# Editing a nanobody against a BrnT family toxin

One arginine, on a loop of a BrnT family toxin from Alphaproteobacteria, sat in unusually mixed company. In the starting model, a nanobody surrounded it with two aspartates, a phenylalanine, an isoleucine and a lysine.

Target sequence: MEYEFDPAKDARNIAERGLSLALAPYVFEGLVHVVDDDRKDYGERRQVAFGLIRGRLFVCVFTDRGKVRRVISLRKANSREIAAYAPKDHV

Starting nanobody: QVQLQESGGGLVQSGGSLRLSCAASRNIRYYFDIGWYRQAPGNQRELVASIFGIDGIEYVDSVKGRFTISRDIAENTVYLQMNSLNPEDTAVYYCKGGLQRGMVIVDYWGKGTQVTVSS

Folding the sequences together gives this model.
């Protein structure tokens, strides 16, 4: 799987959220859940991945075309998403 | 090369307060996470407080309500305000930051600052 992103979106994500889109592979390494993004018709299949980076839940919007994964955004999960998808601490 | 420099440690009586500072050499927004760990003699380093993704905040249970982590982006500095200190808080306090470098996060540690809480 090869990852790509728009440099302008990456710069905005860093400026607004302190997160580079280049970190998206970590979300998929710690993947918990994936859903379709049906908030509107984007003209492409967008998906939302929920994955752990250093024990914290993050949310990555992406689209796949063949072996290329285009990363659209990355953010930390909100409290509702953490409650729904984060693993419970059993230790 | 120095990436993170702590200051503000010292000796304080039980019930007192201290404020630790961590000066970062890079703009704070490039740290995936940055925060404070501590190590008492004979123990492993443990998380105290961390900021992640600009505004995510995490504390160990034993310091909740007593310690506050904050940042000043313009000064590239992270602070730990420690109130209601007790002898169990005695430790070397380290600043740790995970710097985003391309597709990886690289951890840097400061040299540490001693906090001693007397009875």
């Amino acid at each position: 799987m090869e990852y790509e992103f728009d440099p302008a979106k990456d710069a905005r994500n860093i400026a607004e959220r302190g997160l580079s889109l280049a970190l998206a592979p970590y979300v998929f390494e710690g993947l918990v859940h994936v859903v379709d993004d049906d908030r509107k018709d984007y003209g492409e299949r967008r998906q939302v991945a929920f994955g752990l980076i250093r024990g914290r839940l993050f949310v990555c919007v992406f689209t796949d075309r063949g072996k290329v994964r285009r990363v659209i955004s990355l953010r930390k999960a909100n409290s509702r998403e953490i409650a729904a998808y984060a693993p419970k601490d059993h230790v | 090369q120095v990436q993170l420099q702590e200051s503000g440690g010292g000796l304080v009586q039980s019930g007192g307060s201290l404020r630790l500072s961590c000066a970062a050499s890079r703009n704070i927004r490039y740290y995936f996470d940055i925060g404070w760990y501590r190590q008492a003699p004979g123990n492993q380093r443990e998380l105290v407080a961390s900021i992640f993704g600009i505004d995510g905040i995490e504390y160990v249970d034993s310091v909740k309500g007593r310690f506050t982590i904050s940042r000043d982006i313009a000064e590239n500095t992270v602070y730990l305000q420690m109130n209601s200190l007790n002898p169990e808080d005695t430790a070397v306090y380290y600043c740790k930051g995970g710097l985003q470098r391309g597709m990886v996060i690289v951890d840097y540690w400061g040299k540490g600052t001693q906090v001693t809480v007397s009875s």

That arginine was the target's R54, with numbering running sequentially along each chain rather than by an antibody scheme. All structures and binding effects here were computed, and only experiments could confirm them. Each candidate was made from the best design so far, called the working design, by editing its binding loops, CDR1 to CDR3.

## 1. Y30F+G53E+I105V

The binder's Y30, in CDR1, rested on target I14, while G53, in CDR2, grazed target R17, G18 and L19. In CDR3, I105 packed against target L23, Y26 and R54, and its backbone hydrogen-bonded to Y26.

With these edits, the complex was predicted to form far less readily. No reliable pose emerged, and the loss could not be assigned to any one edit.

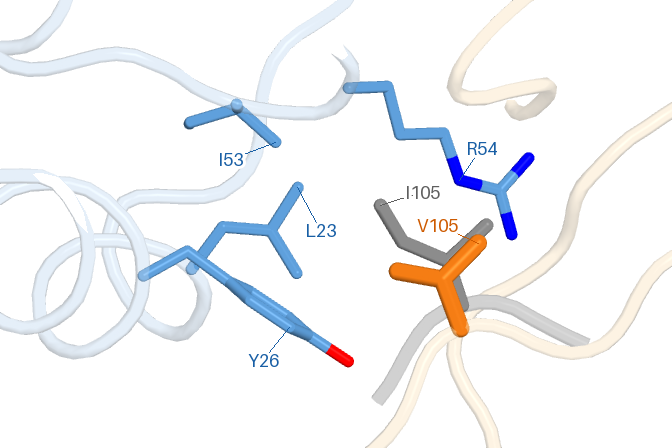
I105V on the earlier pose beside target L23, Y26, I53 and R54, with the old side chain gray, the new one orange and target residues blue. Only one of the repeated predictions is pictured each time, with dashes for its possible hydrogen bonds; the text follows the consensus of the predictions, so the two can differ.

## 2. D33Y

The binder's D33, in CDR1, formed salt bridges with target R54 and R56.

Tyrosine there was flagged for a large predicted affinity loss, and the binder found no dependable placement. A bulky, neutral ring was probably a poor substitute for a compact negative charge between two arginines.

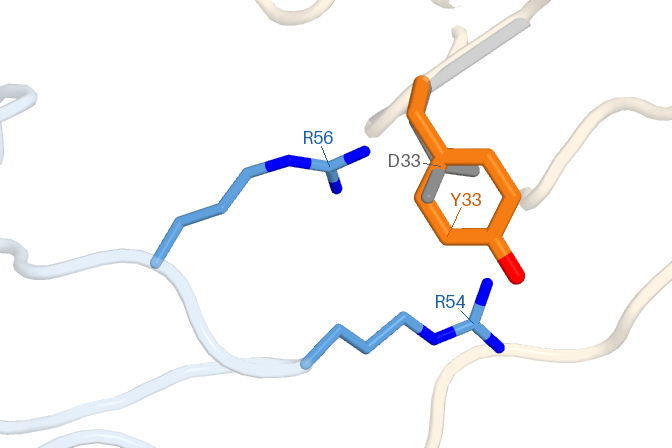
D33Y on the earlier pose, with target R54 and R56.

## 3. G56D+M103G+D107E

The binder's G56, in CDR2, lightly touched target K76. In CDR3, M103 skimmed target A22, L23, P25 and Y26, and D107 formed a salt bridge with target R54.

The combination was computed to be affinity-reducing. Yet D56 gained packing and a salt bridge with target K76, E107 kept its bridge, and binder F32 reached target L23. G103 gave up only a faint contact, so the interface offered no clear explanation.

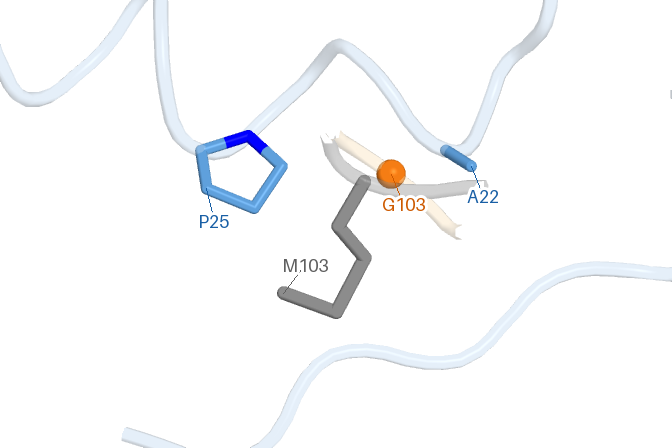
M103G, with target A22 and P25.

## 4. F52D

The binder's F52, in CDR2, lay against target R56 and K76.

The binder with F52D was a much weaker predicted hit than the working design, with no trustworthy pose. Although an acid could in principle pair with those positive neighbours, losing the ring with nothing else changed may have left too little packing.

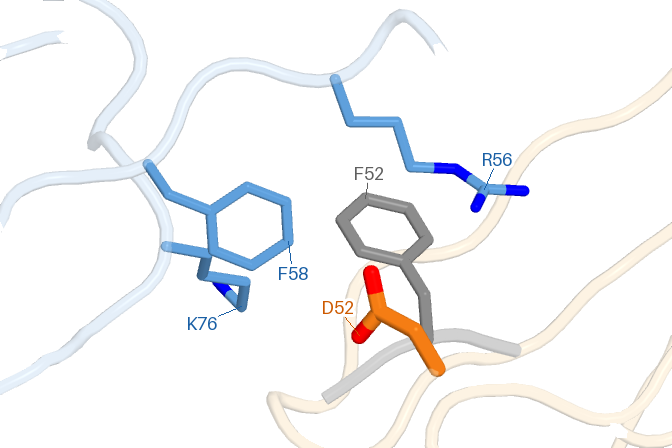
F52D on the earlier pose, with target R56, F58 and K76.

## 5. G56Q

This edit put glutamine at binder G56, which had only brushed target K76.

The variant was modelled as a far weaker binder than the working design, and its placement was uncertain. Perhaps the turn preferred glycine's flexibility or lacked room for a long side chain.

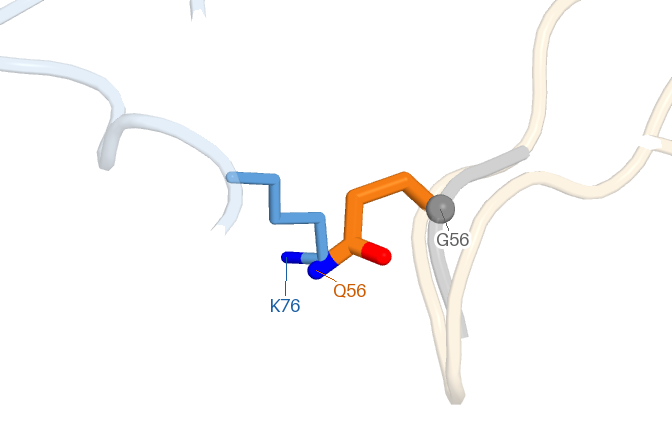
G56Q on the earlier pose, with target K76.

## 6. F32Y+M103G+I105P

The binder's F32, in CDR1, nestled among target L19, I53, R54 and F58. Binder M103 and I105 faced the target helix carrying L23 and Y26.

After these edits, the complex was expected to form much less readily. The pose changed: Y32 met target Y26, I53 and R54, the G103 backbone hydrogen-bonded to target E29, and P105 made no lasting contact. Altering two hydrophobic contact points together may have unseated the binder.

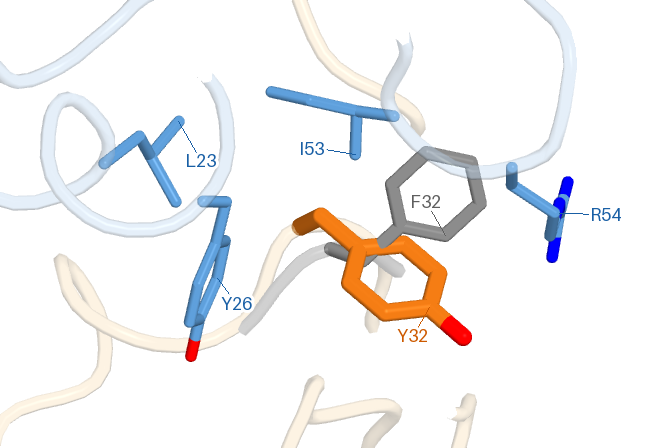
F32Y, with the old binder laid onto the new pose beside target L23, Y26, I53 and R54.

## 7. I105P

Here proline alone replaced binder I105, the neighbour of target L23, Y26 and R54.

The prediction flagged a large affinity loss and gave no convincing pose. Proline restricts the backbone and lacks an amide hydrogen, so it could have disrupted both the packing and the backbone bond to target Y26.

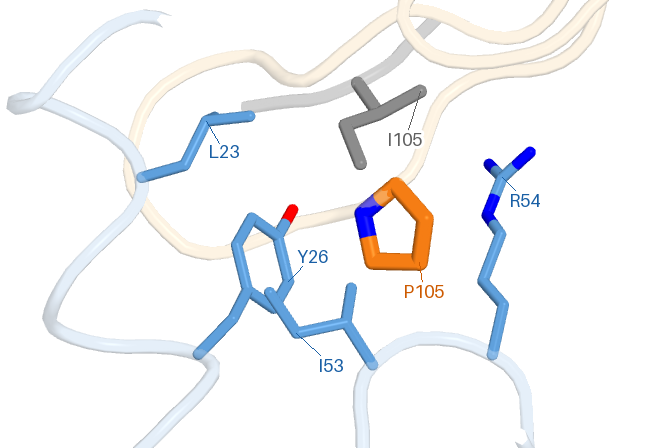
I105P on the earlier pose, with target L23, Y26, I53 and R54.

## 8. I54L

The binder's I54, in CDR2, leaned on target R17 and G18.

The edit was predicted to be affinity-enhancing, and this candidate replaced the starting nanobody as the working design. L54 touched the same two residues, so the contacts did not explain the gain. Moving the side chain's branch farther from the backbone may have eased the fit.

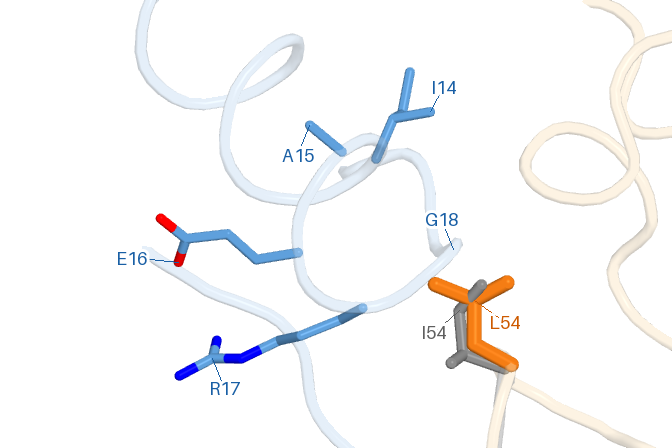
I54L, with target I14, A15, E16, R17 and G18.

## 9. F52D+L54W+E58H

All three edits fell in CDR2. F52 had packed against target R56 and K76, L54 against target R17 and G18, and E58 had formed a salt bridge with target R56.

This binder was a stronger predicted hit than the working design, and all three edits were carried forward. D52 formed salt bridges with target R56 and K76. W54 hydrogen-bonded to the backbone of target R17 and spread across L19, F58 and K76, while H58 only grazed target R56 and D89.

Elsewhere, binder S50 and the G56 backbone gained hydrogen bonds to target R56. Binder R29 lost its packing on target I14 and A15, as did F32 on target L19.

F52D had fared badly alone, so its surroundings evidently mattered. Tryptophan may have restored aromatic packing, and removing E58 may have spared D52 a nearby negative charge, but neither effect was isolated.

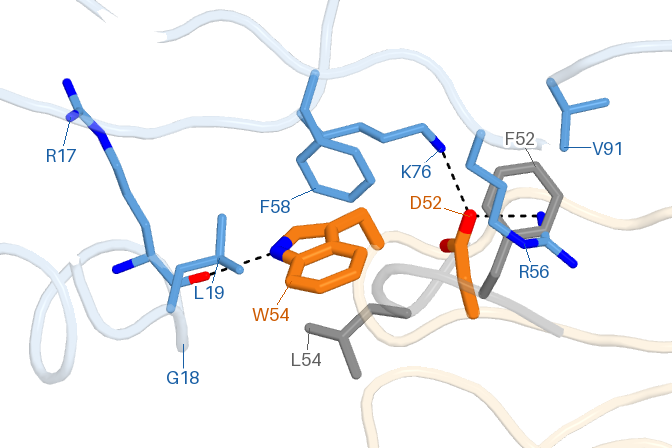
L54W and F52D, with the old binder laid onto the new pose beside target R17, G18, L19, R56, F58, K76 and V91.

## 10. I105V

Binder I105 still lay against target L23, Y26 and R54 when it was shortened to valine.

With that edit, the complex was predicted to form far less readily, and no reliable arrangement appeared. Valine is just one carbon smaller, which suggested that this patch needed isoleucine's full reach.

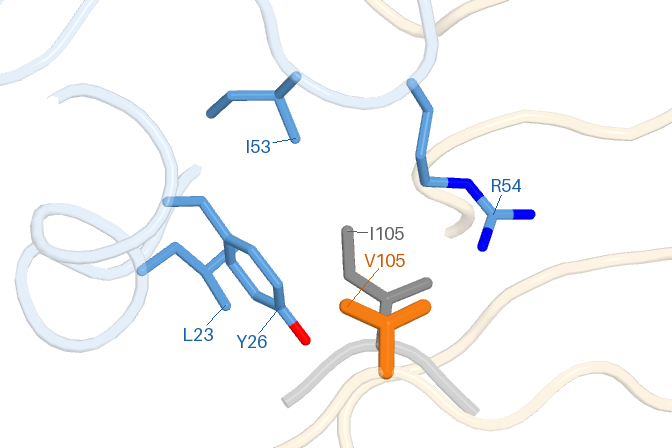
I105V on the earlier pose, with target L23, Y26, I53 and R54.

## 11. R29P+F32H+S50D

In CDR1, R29 hydrogen-bonded to the backbone of target I14, and F32 contacted target I53, R54 and F58. In CDR2, S50 hydrogen-bonded to target R56.

The trio was flagged for a steep drop in predicted affinity. Without a dependable pose, the cause stayed open: a stiffer loop, a more polar ring or another acid near binder D52 could each have contributed.

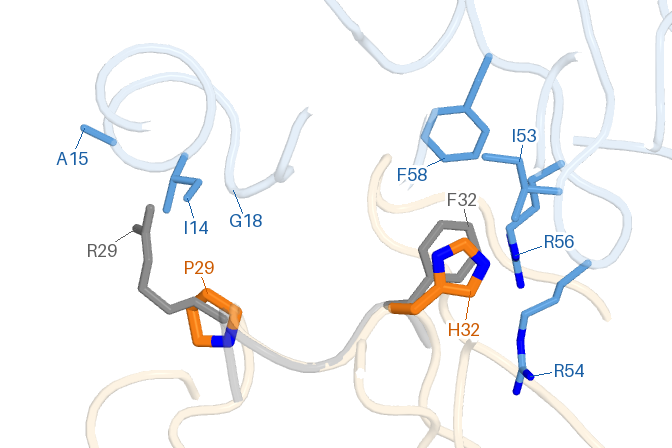
F32H and R29P on the earlier pose, with target I14, A15, G18, I53, R54, R56 and F58.

## 12. D107E

This edit lengthened binder D107, a salt-bridge partner of target R54, by one carbon.

It was computed to be affinity-reducing. E107 kept the bridge and packed against that arginine, but binder I105 lost its packing on target L23. The longer acid probably preserved the charge pairing at the expense of its neighbour's fit.

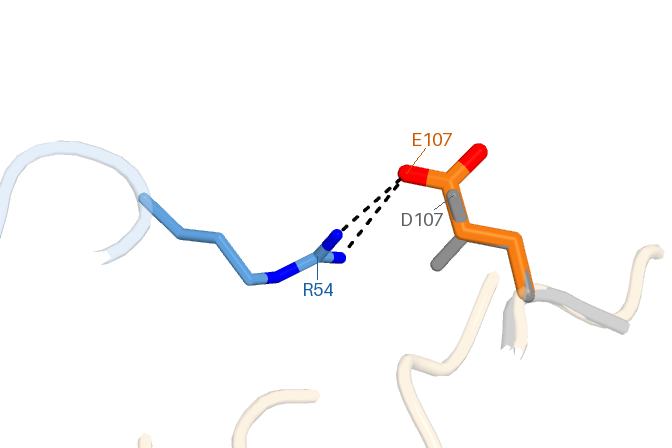
D107E, with target R54.

## 13. F32I+G56A+G102D

The binder's F32 sat against target I53, R54 and F58, and its G56 backbone bonded to target R56. G102, in CDR3, just reached target A22 and L23.

This binder was a far weaker predicted hit than the working design and could not be placed with confidence. Losing the ring or replacing two flexible glycines might have been responsible.

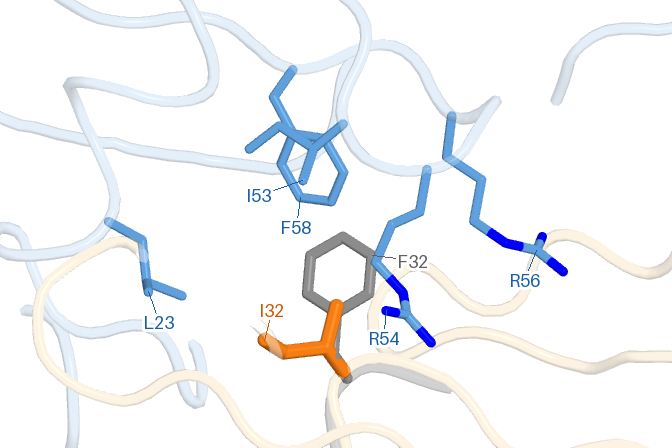
F32I on the earlier pose, with target L23, I53, R54, R56 and F58.

## 14. Q100V+V104P+D107E

In CDR3, Q100 hydrogen-bonded to the backbone of target G18 and rested on L23. V104 skimmed target L23 and Y26, and D107 paired with target R54.

The variant was modelled as a much weaker binder than the working design, with no settled pose. The loss exceeded that of D107E alone, perhaps because valine could not make glutamine's hydrogen bond or because proline reshaped the loop.

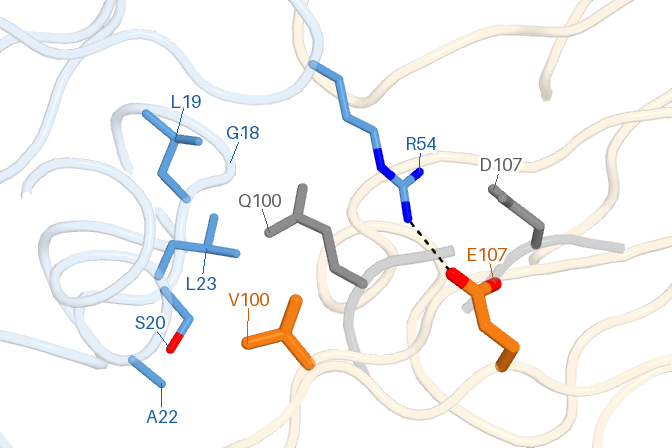
Q100V and D107E, with target G18, L19, S20, A22, L23 and R54.

## 15. F32R+D33W+D52L

The binder's F32 packed against target I53, R54 and F58. Its D33 paired with target R54, and its D52 with target R56 and K76.

With these edits, the complex was expected to form far less readily. In a different pose, R32 lay on target S20 and L23, W33 packed and hydrogen-bonded with target Y26, and L52 met target L23, I53 and F58. Removing two acids while adding a positive charge probably made a poor match for this basic site.

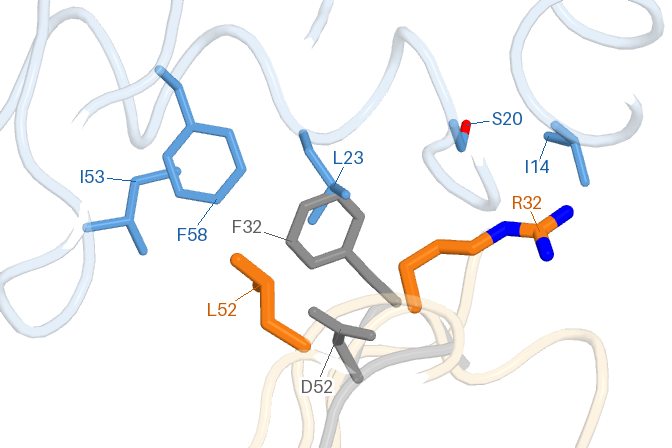
F32R and D52L, with the old binder laid onto the new pose beside target I14, S20, L23, I53 and F58.

## 16. I51T+G102Q+D107A

The binder's I51, in CDR2, made only glancing contact with target R56, as G102 did with target A22 and L23. D107 held its salt bridge to target R54.

The set was predicted to be strongly affinity-reducing and yielded no credible pose. Losing the bridge was a plausible cause, although it was not separated from the other edits.

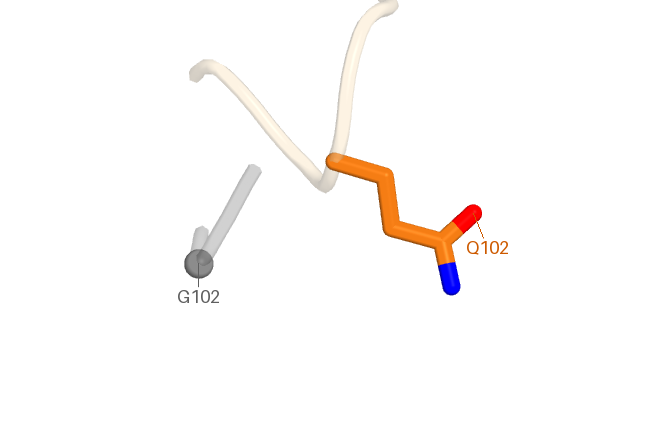
G102Q on the earlier pose, with no target residue near enough to draw.

## The resulting design

Candidate 9 was the best overall and was predicted to bind better than the starting nanobody. It differed from the start by F52D+I54W+E58H, and its interface was modelled with confidence.

Final sequence: QVQLQESGGGLVQSGGSLRLSCAASRNIRYYFDIGWYRQAPGNQRELVASIDGWDGIHYVDSVKGRFTISRDIAENTVYLQMNSLNPEDTAVYYCKGGLQRGMVIVDYWGKGTQVTVSS

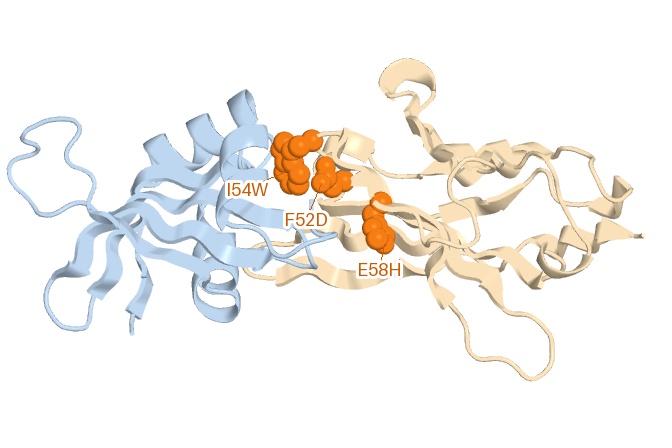
The whole final complex, with the target pale blue, the binder pale orange and side chains that differ from the start as orange spheres.

## What this target wants from a binder

The predictions favored short acids facing the target's positive charges: binder D33 and D107 at target R54, and binder D52 at target R56 and K76. D52 was favored only alongside W54 and H58, with the tryptophan covering target L19 and F58, so those edits are best treated as a set.

They also favored closely fitted hydrophobic side chains: phenylalanine at binder position 32 against target I53, R54 and F58, and isoleucine at 105 against target L23, Y26 and R54. Hydrogen bonds from binder R29, S50, Q100 and the G56 backbone completed the modelled interface.

The binder edits to avoid, on these predictions, were valine or proline at 105, tyrosine at 33, glutamine at 56 and glutamate at 107. Beside the target's R54, even one carbon more or less was enough to weaken predicted binding.